Mutating an antibody Fv against a Flavobacterium efflux pump protein

The target was the barrel-sandwich domain-containing membrane fusion protein of an RND efflux pump from Flavobacterium sp., possibly just one domain of it.

Target sequence: MKNGTVSLPKAAVLSDETQEHLWIMKMTDKETAVKVPIKTGLESLGMIEILSPMLSPDDLILETGNYGLPDTAKVVIQK

The binder was an antibody Fv, numbered sequentially along each chain.

Starting heavy and light chains: VH: QVQLKQSDAELVKPGASVKISCKASGYTFTDYHIHWVKQKPEQGLDWIGYIYPKKGKTKYNEKFKDKVTLTADKSSSTASMHLNSLTSEDSAVYFCKRSPGGISYWGQGTTLTVSS VL: DILMTQSHKFMSTSVGDRVSITCKASQDVSFYVAWYQQKPGRSPKVLIYSADVRFTGVPDRFTGSGSGTDFTLTISNVQSEDLTDYFCQQSYKLPYTFGVGTKLELK

Computed backbone of the complex, before any changes:
Amino acid sequence: MKNGTVSLPKAAVLSDETQEHLWIMKMTDKETAVKVPIKTGLESLGMIEILSPMLSPDDLILETGNYGLPDTAKVVIQK
Amino acid sequence: QVQLKQSDAELVKPGASVKISCKASGYTFTDYHIHWVKQKPEQGLDWIGYIYPKKGKTKYNEKFKDKVTLTADKSSSTASMHLNSLTSEDSAVYFCKRSPGGISYWGQGTTLTVSS
Amino acid sequence: DILMTQSHKFMSTSVGDRVSITCKASQDVSFYVAWYQQKPGRSPKVLIYSADVRFTGVPDRFTGSGSGTDFTLTISNVQSEDLTDYFCQQSYKLPYTFGVGTKLELK
């Protein structure tokens, strides 16, 4: 992983009907996720490179329950 | 490796119909749109439309909606474009490409020549 | 339909020069612009997408910039193999549209 790039599972990457407007849902605290528009790179083995914005390995990105959420959403993460 | 392999060049007479195919490999065919683009010499490029193979959903450029029908066969990972009622204005190179548009994988092109 | 205007159909340059090819959208397209290179008889080859992201394997001398309505493809240190056609495309809104192209030729 290069500085400023992280790969995510395809399930984490959302799009509009055209497949051109892409985003992810990123946790900002323990119960809130926000929509973050992205630029992507290569897809390999079910993973998609995120080129912008810069993500860290510590960022928590929704992979399920992420479709249809408002731009700022309250979410529950079960352990 | 993502690959889009198109069918061979066609020489057809005016009034006929033709089908141009685009066989995809190296990715999950049903996950991404297949777009079609027309290129005439000296006239640039026109976006024709796309098909979403998972659902069979299509969108067409209004310029082509009465000329073109797009289909996809999931079992063979093949998208196809049917052109009807051919005229000399349909002579062009036709490309398929995979979305998203930012990461473009293009087929090699299929030359269609409509001539008497 | 969104019109993509490349103001110069032809541009003259020399090997080693820096050249900038421009593309103007008739309305705001955010960053949803790609740049293609096309050699005669070949498929278009993507150079830049998302306005400023270089596609894998594309040399560093190709850079993209801009957002909104004004976009630029810059080629630094032009090589002889760069003397070919370049065009932009917006993917912001259907129908997707292309610039008519700019042919880069030897001065």

The site comprised a target loop running from S15 to L22, an extended stretch from P37 to E43, and the nearby K10 and L51. Binder residues are labelled heavy or light below, and all others belong to the target. Every structure and binding effect described here is a model prediction, not an experimental finding. Each step mutated the working design, the best so far, and was compared with it.

The first step was light Y96F in CDR-L3, and its predicted outcome for engagement of the target was an improvement. The tyrosine had rested against target E20, while phenylalanine lay against both T18 and E20. Removing the hydroxyl may have let the ring settle closer to the loop. The mutation was kept.

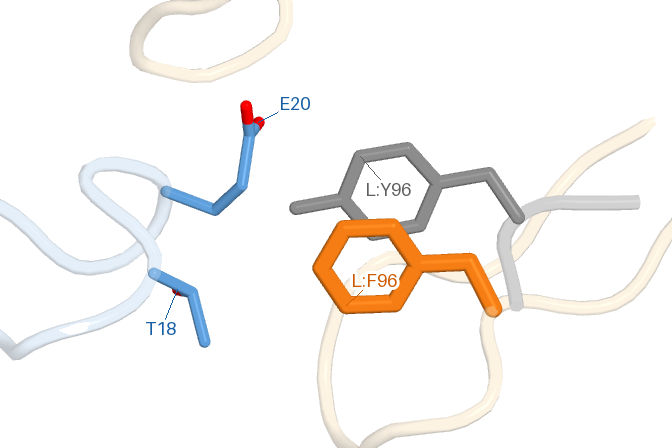
Light Y96F beside target T18 and E20, with the old side chain gray, the new one orange and target residues blue. Throughout, dashed lines are the polar contacts of just the one model drawn; a bond that most other predictions lack is treated as absent in the text.

The variant with heavy I103L (CDR-H3), light F31A (CDR-L1) and light V53I (CDR-L2) was set against the working design, and its predicted binding was inferior. Heavy 103 still only grazed target T40 and G41, and light 53 still met K39. Alanine at light 31, however, lost the contact that the ring had made with K39, and heavy H33 lost its hold on T18. Stripping cover from the lysine's long hydrocarbon stem was a plausible cost. The variant was dropped.

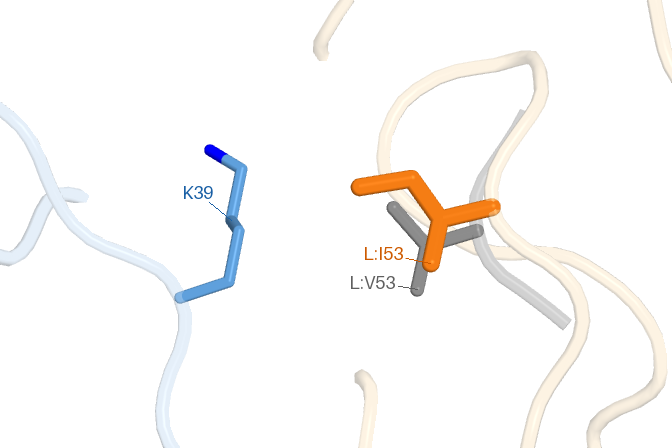
Light V53I near target K39, with the old binder laid onto the new pose.

Per the model, light S30D and F31W (CDR-L1) with light S91T (CDR-L3) probably boosted affinity. Light 30 stayed clear of the target. Tryptophan at light 31 retained K39 and also reached I38, while threonine at light 91 stayed against E20 but lost a backbone hydrogen bond to H21. The broader ring was an appealing explanation, although it was not tested alone. All three mutations were carried forward.

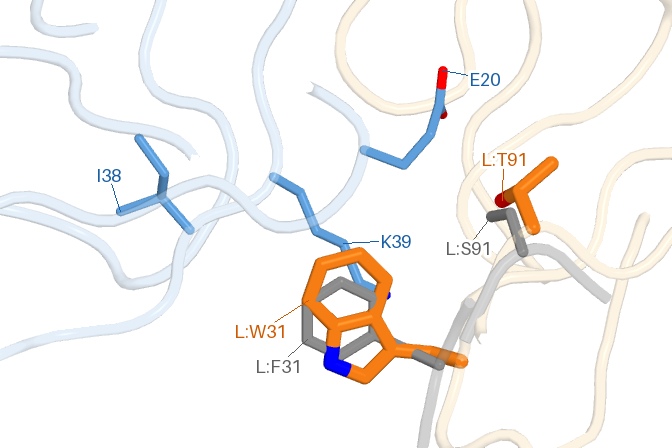
Light F31W and S91T with target E20, I38 and K39.

Introduced into the working design, heavy P100K (CDR-H3) with light Y92H and F96E (CDR-L3) produced a predicted gain in binding. Proline had only brushed target Q19 and E20, whereas lysine lay along Q19 and L22. Histidine at light 92 kept the backbone hydrogen bond to H21 and traded ring packing for further hydrogen bonding. Light W31 shifted from I38 to P37. Glutamate at light 96 gave up the phenylalanine's packing and placed a negative charge near E20, so it may have been a cost that the others outweighed. All three were kept.

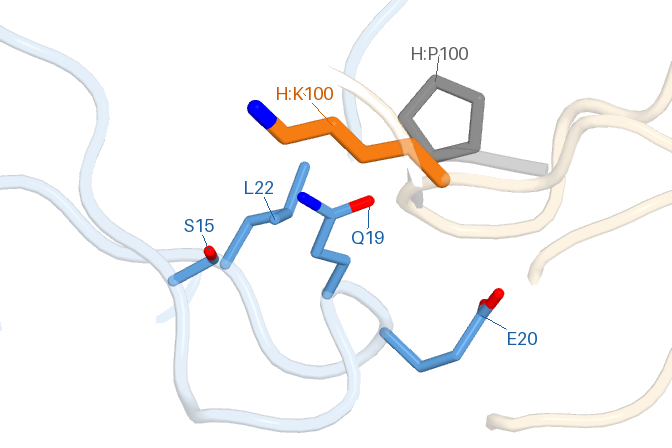
Heavy P100K with target S15, Q19, E20 and L22.

The modelled grip of the heavy Y50F variant (CDR-H2) neither tightened nor loosened. The ring stayed against target T18, but the hydrogen bond to the E17 backbone went with the hydroxyl. That bond apparently added little. Tyrosine was retained.

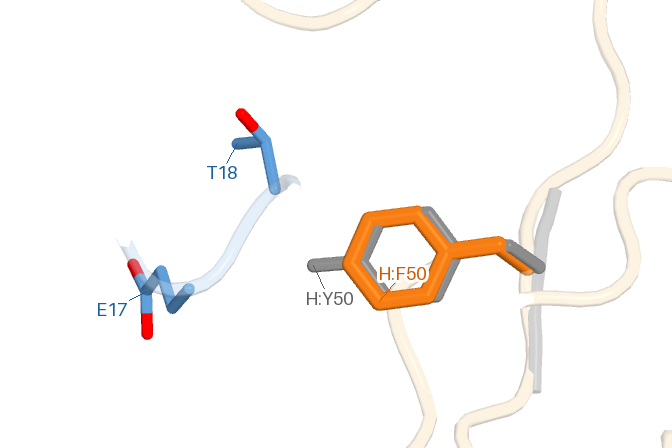
Heavy Y50F beside target E17 and T18.

For light T91K, H92T and L94Q, all in CDR-L3, the predicted outcome was no real change. Lysine at light 91 added a salt bridge to target E20 and a backbone hydrogen bond to H21. Threonine at light 92 kept only its backbone bond to H21, and both light 94 and heavy Y50 eased away from T18. Gains and losses may have cancelled, and the working design stood.

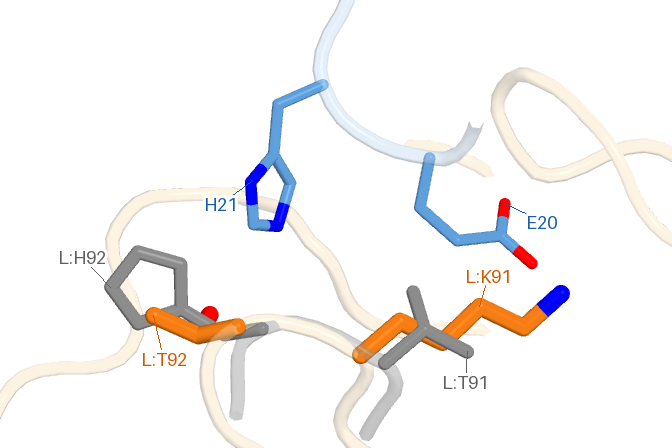
Light T91K and H92T with target E20 and H21.

The variant carrying heavy S99G and G102S (CDR-H3) with light S50T (CDR-L2) was predicted to bind less well than the working design. Heavy 99 remained marginal, heavy 102 kept its backbone hydrogen bond to target E20, and light 50 kept its hold on K39. Nearby, heavy I103 left G41 and light V53 moved from K39 to L51. These modest shifts did not clearly explain the result, though changing glycines can alter a loop's preferred shape. None was kept.

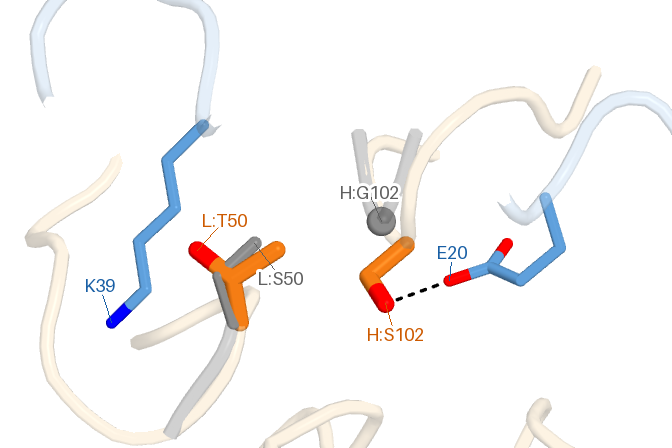
Light S50T and heavy G102S with target E20 and K39.

According to the model, heavy S99T and G101E (CDR-H3) with light V53T (CDR-L2) lowered affinity sharply. Heavy G101 had made a backbone-to-backbone hydrogen bond with target Q19. Glutamate preserved it, added hydrogen bonds to E20 and T40, and pressed against L22 and T40. Heavy 99 stayed marginal, but light 53 slipped from K39, heavy Y32 lost E43 and heavy I103 lost G41. Burying a carboxylate near the acidic E20 may have cost more than the new bonds repaid. The set was discarded.

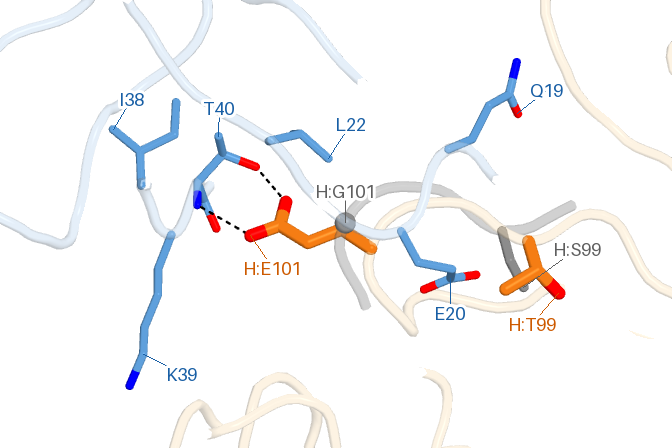
Heavy G101E and S99T with target Q19, E20, L22, I38, K39 and T40.

Together, heavy Y52R (CDR-H2), heavy G102L (CDR-H3) and light Y49W (framework) produced a predicted loss in binding. Arginine gave up the tyrosine's faint contact with target Q19. Leucine kept the backbone bond to E20, and tryptophan kept the bond to the T40 backbone while adding contact with G41. Elsewhere, heavy H33 lost its hydrogen bond to T18. The contacts gave no clear cause, but this was another loss involving heavy G102, hinting that glycine suited the loop. The mutations were dropped.

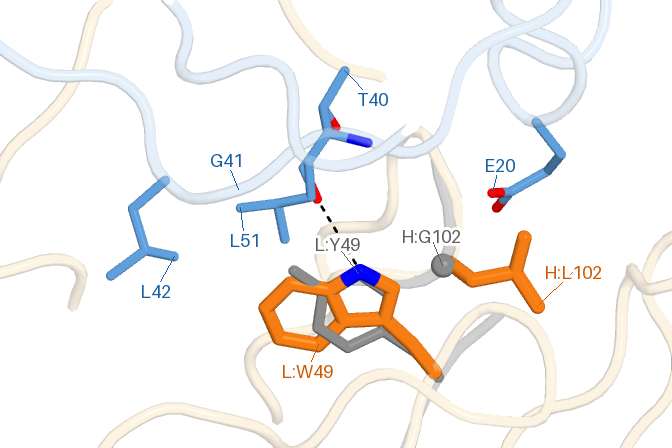
Light Y49W and heavy G102L with target E20, T40, G41, L42 and L51.

With heavy I103Q (CDR-H3) and light D52E and F55V (CDR-L2), the predicted grip stayed about the same. Glutamine replaced packing against target G41 with hydrogen bonds to T40 and the G41 backbone. The longer acid at light 52 preserved the salt bridge to K39, and valine lost only a glancing contact with L42. This edge seemed to accept polar or nonpolar contact. The working design was unchanged.

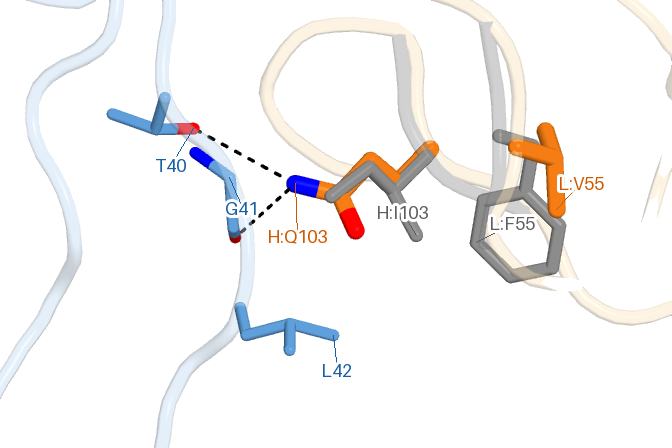
Heavy I103Q and light F55V with target T40, G41 and L42.

The computed outcome of heavy Y32T (CDR-H1), heavy Y50R (CDR-H2) and light V53S (CDR-L2) was a large loss. Threonine no longer bonded to target E43, and serine largely let go of K39. Arginine gave up both the E17 backbone bond and the packing against T18, from which light L94 also withdrew. Since phenylalanine had been tolerated at heavy 50, losing the ring was a likely contributor, though several contacts failed at once. The variant was set aside.

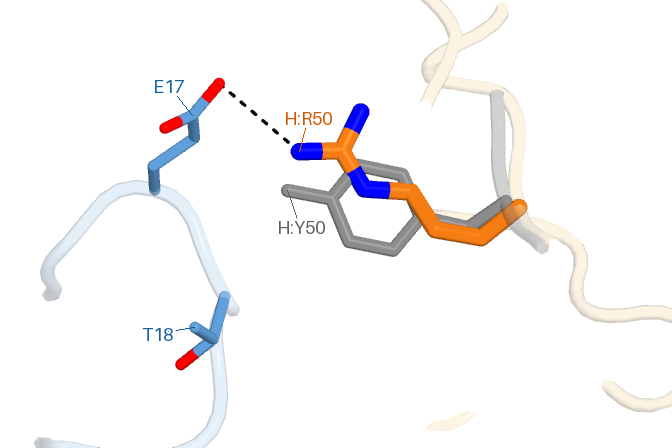
Heavy Y50R near target E17 and T18.

Set against the working design, the variant with heavy S99R, K100T and G101E, all in CDR-H3, showed inferior predicted binding. Arginine turned a marginal position into a salt bridge with target E20, and glutamate again reached L22 and T40 while keeping its backbone bond to Q19. The short threonine, however, only skimmed Q19 and L22, where lysine had lain. That lost reach or the added acid may have outweighed the salt bridge. None was carried forward.

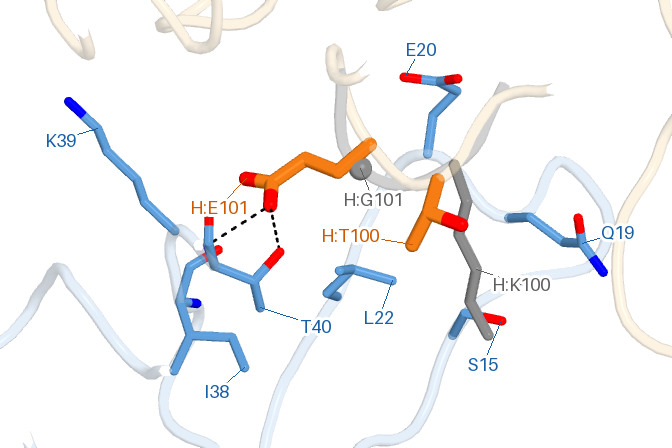
Heavy G101E and K100T with target S15, Q19, E20, L22, I38, K39 and T40.

Heavy D31W and Y32R (CDR-H1) with heavy K59G (CDR-H2) probably lowered affinity, the model indicated. Tryptophan kept the backbone hydrogen bond to target Q19 but forfeited the aspartate's salt bridge with K10. Arginine converted the hydrogen bond with E43 into a salt bridge, and glycine lost a faint contact with E17. Heavy H33 and Y50 also loosened around T18. The new charge pair apparently could not cover these losses, and the set was dropped.

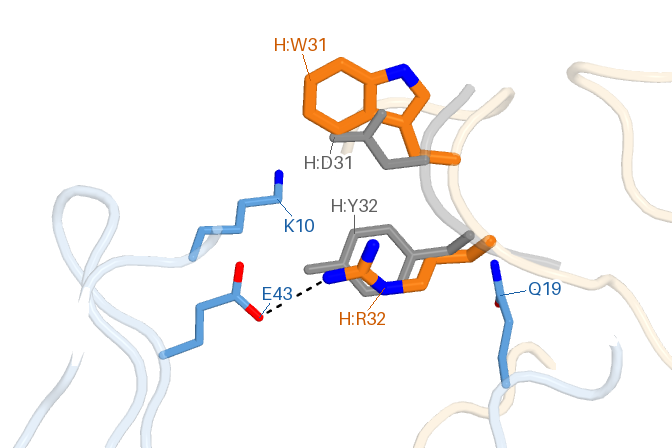
Heavy Y32R and D31W with target K10, Q19 and E43.

Placed in the working design, heavy H33T (CDR-H1), light W31T (CDR-L1) and light V53Q (CDR-L2) reduced predicted binding. Threonine at heavy 33 preserved most of the histidine's contacts with target E17, T18 and Q19, and heavy H35 took over the lost bond to the T18 backbone. Light 31 lost P37 and nearly all contact with K39, while light 53 turned from K39 to L51. Uncovering K39 seemed the likelier cause. These mutations were not kept.

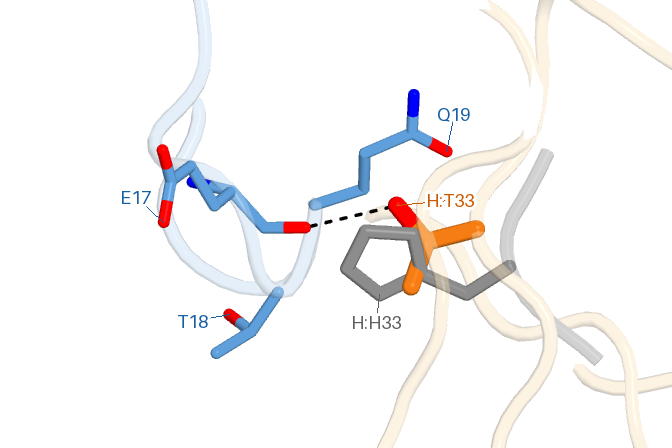
Heavy H33T with target E17, T18 and Q19.

The light T56I variant (CDR-L2) was expected to grip the target about as tightly as before. Both side chains lay against target L42, and heavy I103 lost its contact with G41. Extra hydrophobicity here brought no evident net benefit, so threonine stayed.

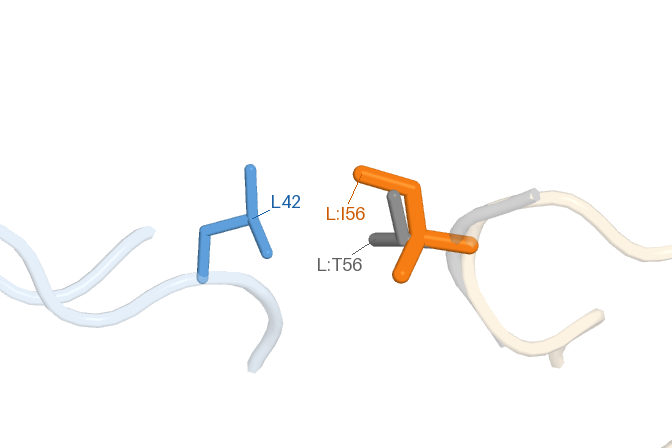
Light T56I beside target L42.

The predicted outcome of heavy K59S (CDR-H2) for engagement was essentially no change. Lysine had only grazed target E17, and serine did not reach it. The charge was probably too peripheral to matter, particularly with heavy K57 already paired to E17. Lysine remained.

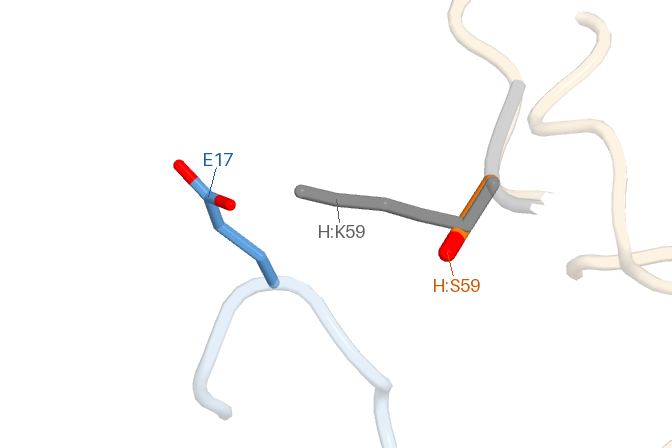
Heavy K59S near target E17.

The variant with heavy Y32E (CDR-H1), light S50T (CDR-L2) and light T91I (CDR-L3) was indistinguishable from the working design in predicted binding. Glutamate exchanged the hydrogen bond to target E43 for an apparently repulsive approach, while light 50 and 91 kept their contacts with K39 and E20. Heavy H33 and S99 gained hydrogen bonds to Q19 and E20, and some contact with T18, P37 and G41 was lost. The tie suggested that the E43 bond was dispensable. The working design stood.

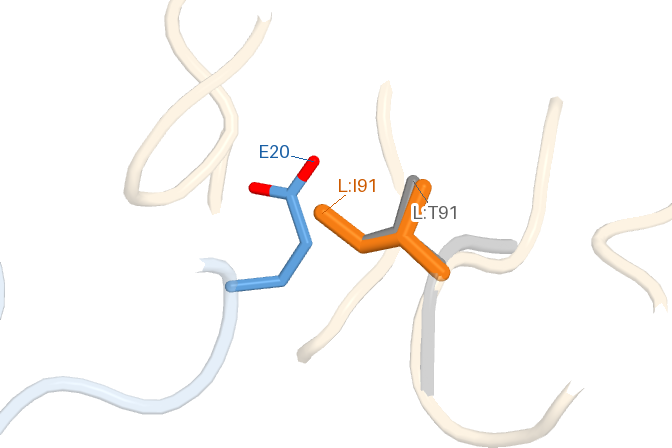
Light T91I beside target E20.

The best design overall came from the fourth step, and was predicted to bind far better than the start, with a confidently modelled interface. It carried heavy P100K and light S30D, F31W, S91T, Y92H and Y96E.

Final heavy and light chains: VH: QVQLKQSDAELVKPGASVKISCKASGYTFTDYHIHWVKQKPEQGLDWIGYIYPKKGKTKYNEKFKDKVTLTADKSSSTASMHLNSLTSEDSAVYFCKRSKGGISYWGQGTTLTVSS VL: DILMTQSHKFMSTSVGDRVSITCKASQDVDWYVAWYQQKPGRSPKVLIYSADVRFTGVPDRFTGSGSGTDFTLTISNVQSEDLTDYFCQQTHKLPETFGVGTKLELK

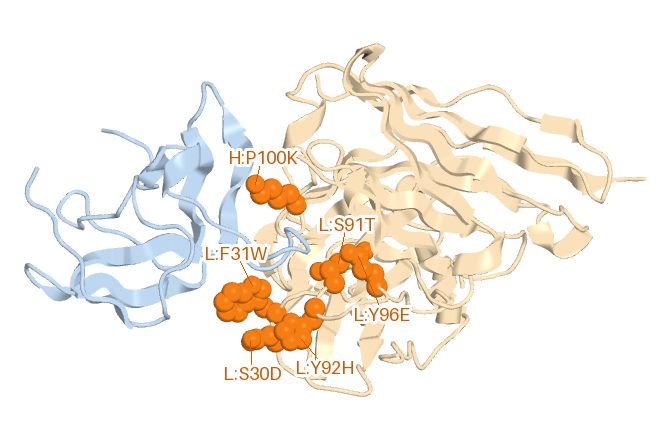
The final complex, target pale blue and binder pale orange, with side chains that differ from the start as orange spheres.

The predictions favored a binder that held both the target's E17 to L22 loop and the strand around K39, though most mutations came in groups and individual roles remained inferences. On the loop, they favored a ring at heavy 50 against T18, histidine at heavy 33, a long side chain at heavy 100 across Q19 and L22, and glycines at heavy 101 and 102 bonding through their backbones. Histidine at light 92 partnered H21. Around K39, they favored a large aromatic at light 31, valine at light 53 and an acid at light 52. Heavy D31 and K57 supplied opposite charges for target K10 and E17.

The changes to avoid, on these predictions, were shrinking light 31, removing the heavy 50 ring or the heavy 31 acid, and adding side chains to the CDR-H3 glycines. Every substitution of light V53 also fell in a losing variant. Heavy 59 and light 56 and 91 appeared tolerant, while the glutamate at light 96 remained of unproven value. No variant that added a salt bridge to E20 or E43 improved predicted binding.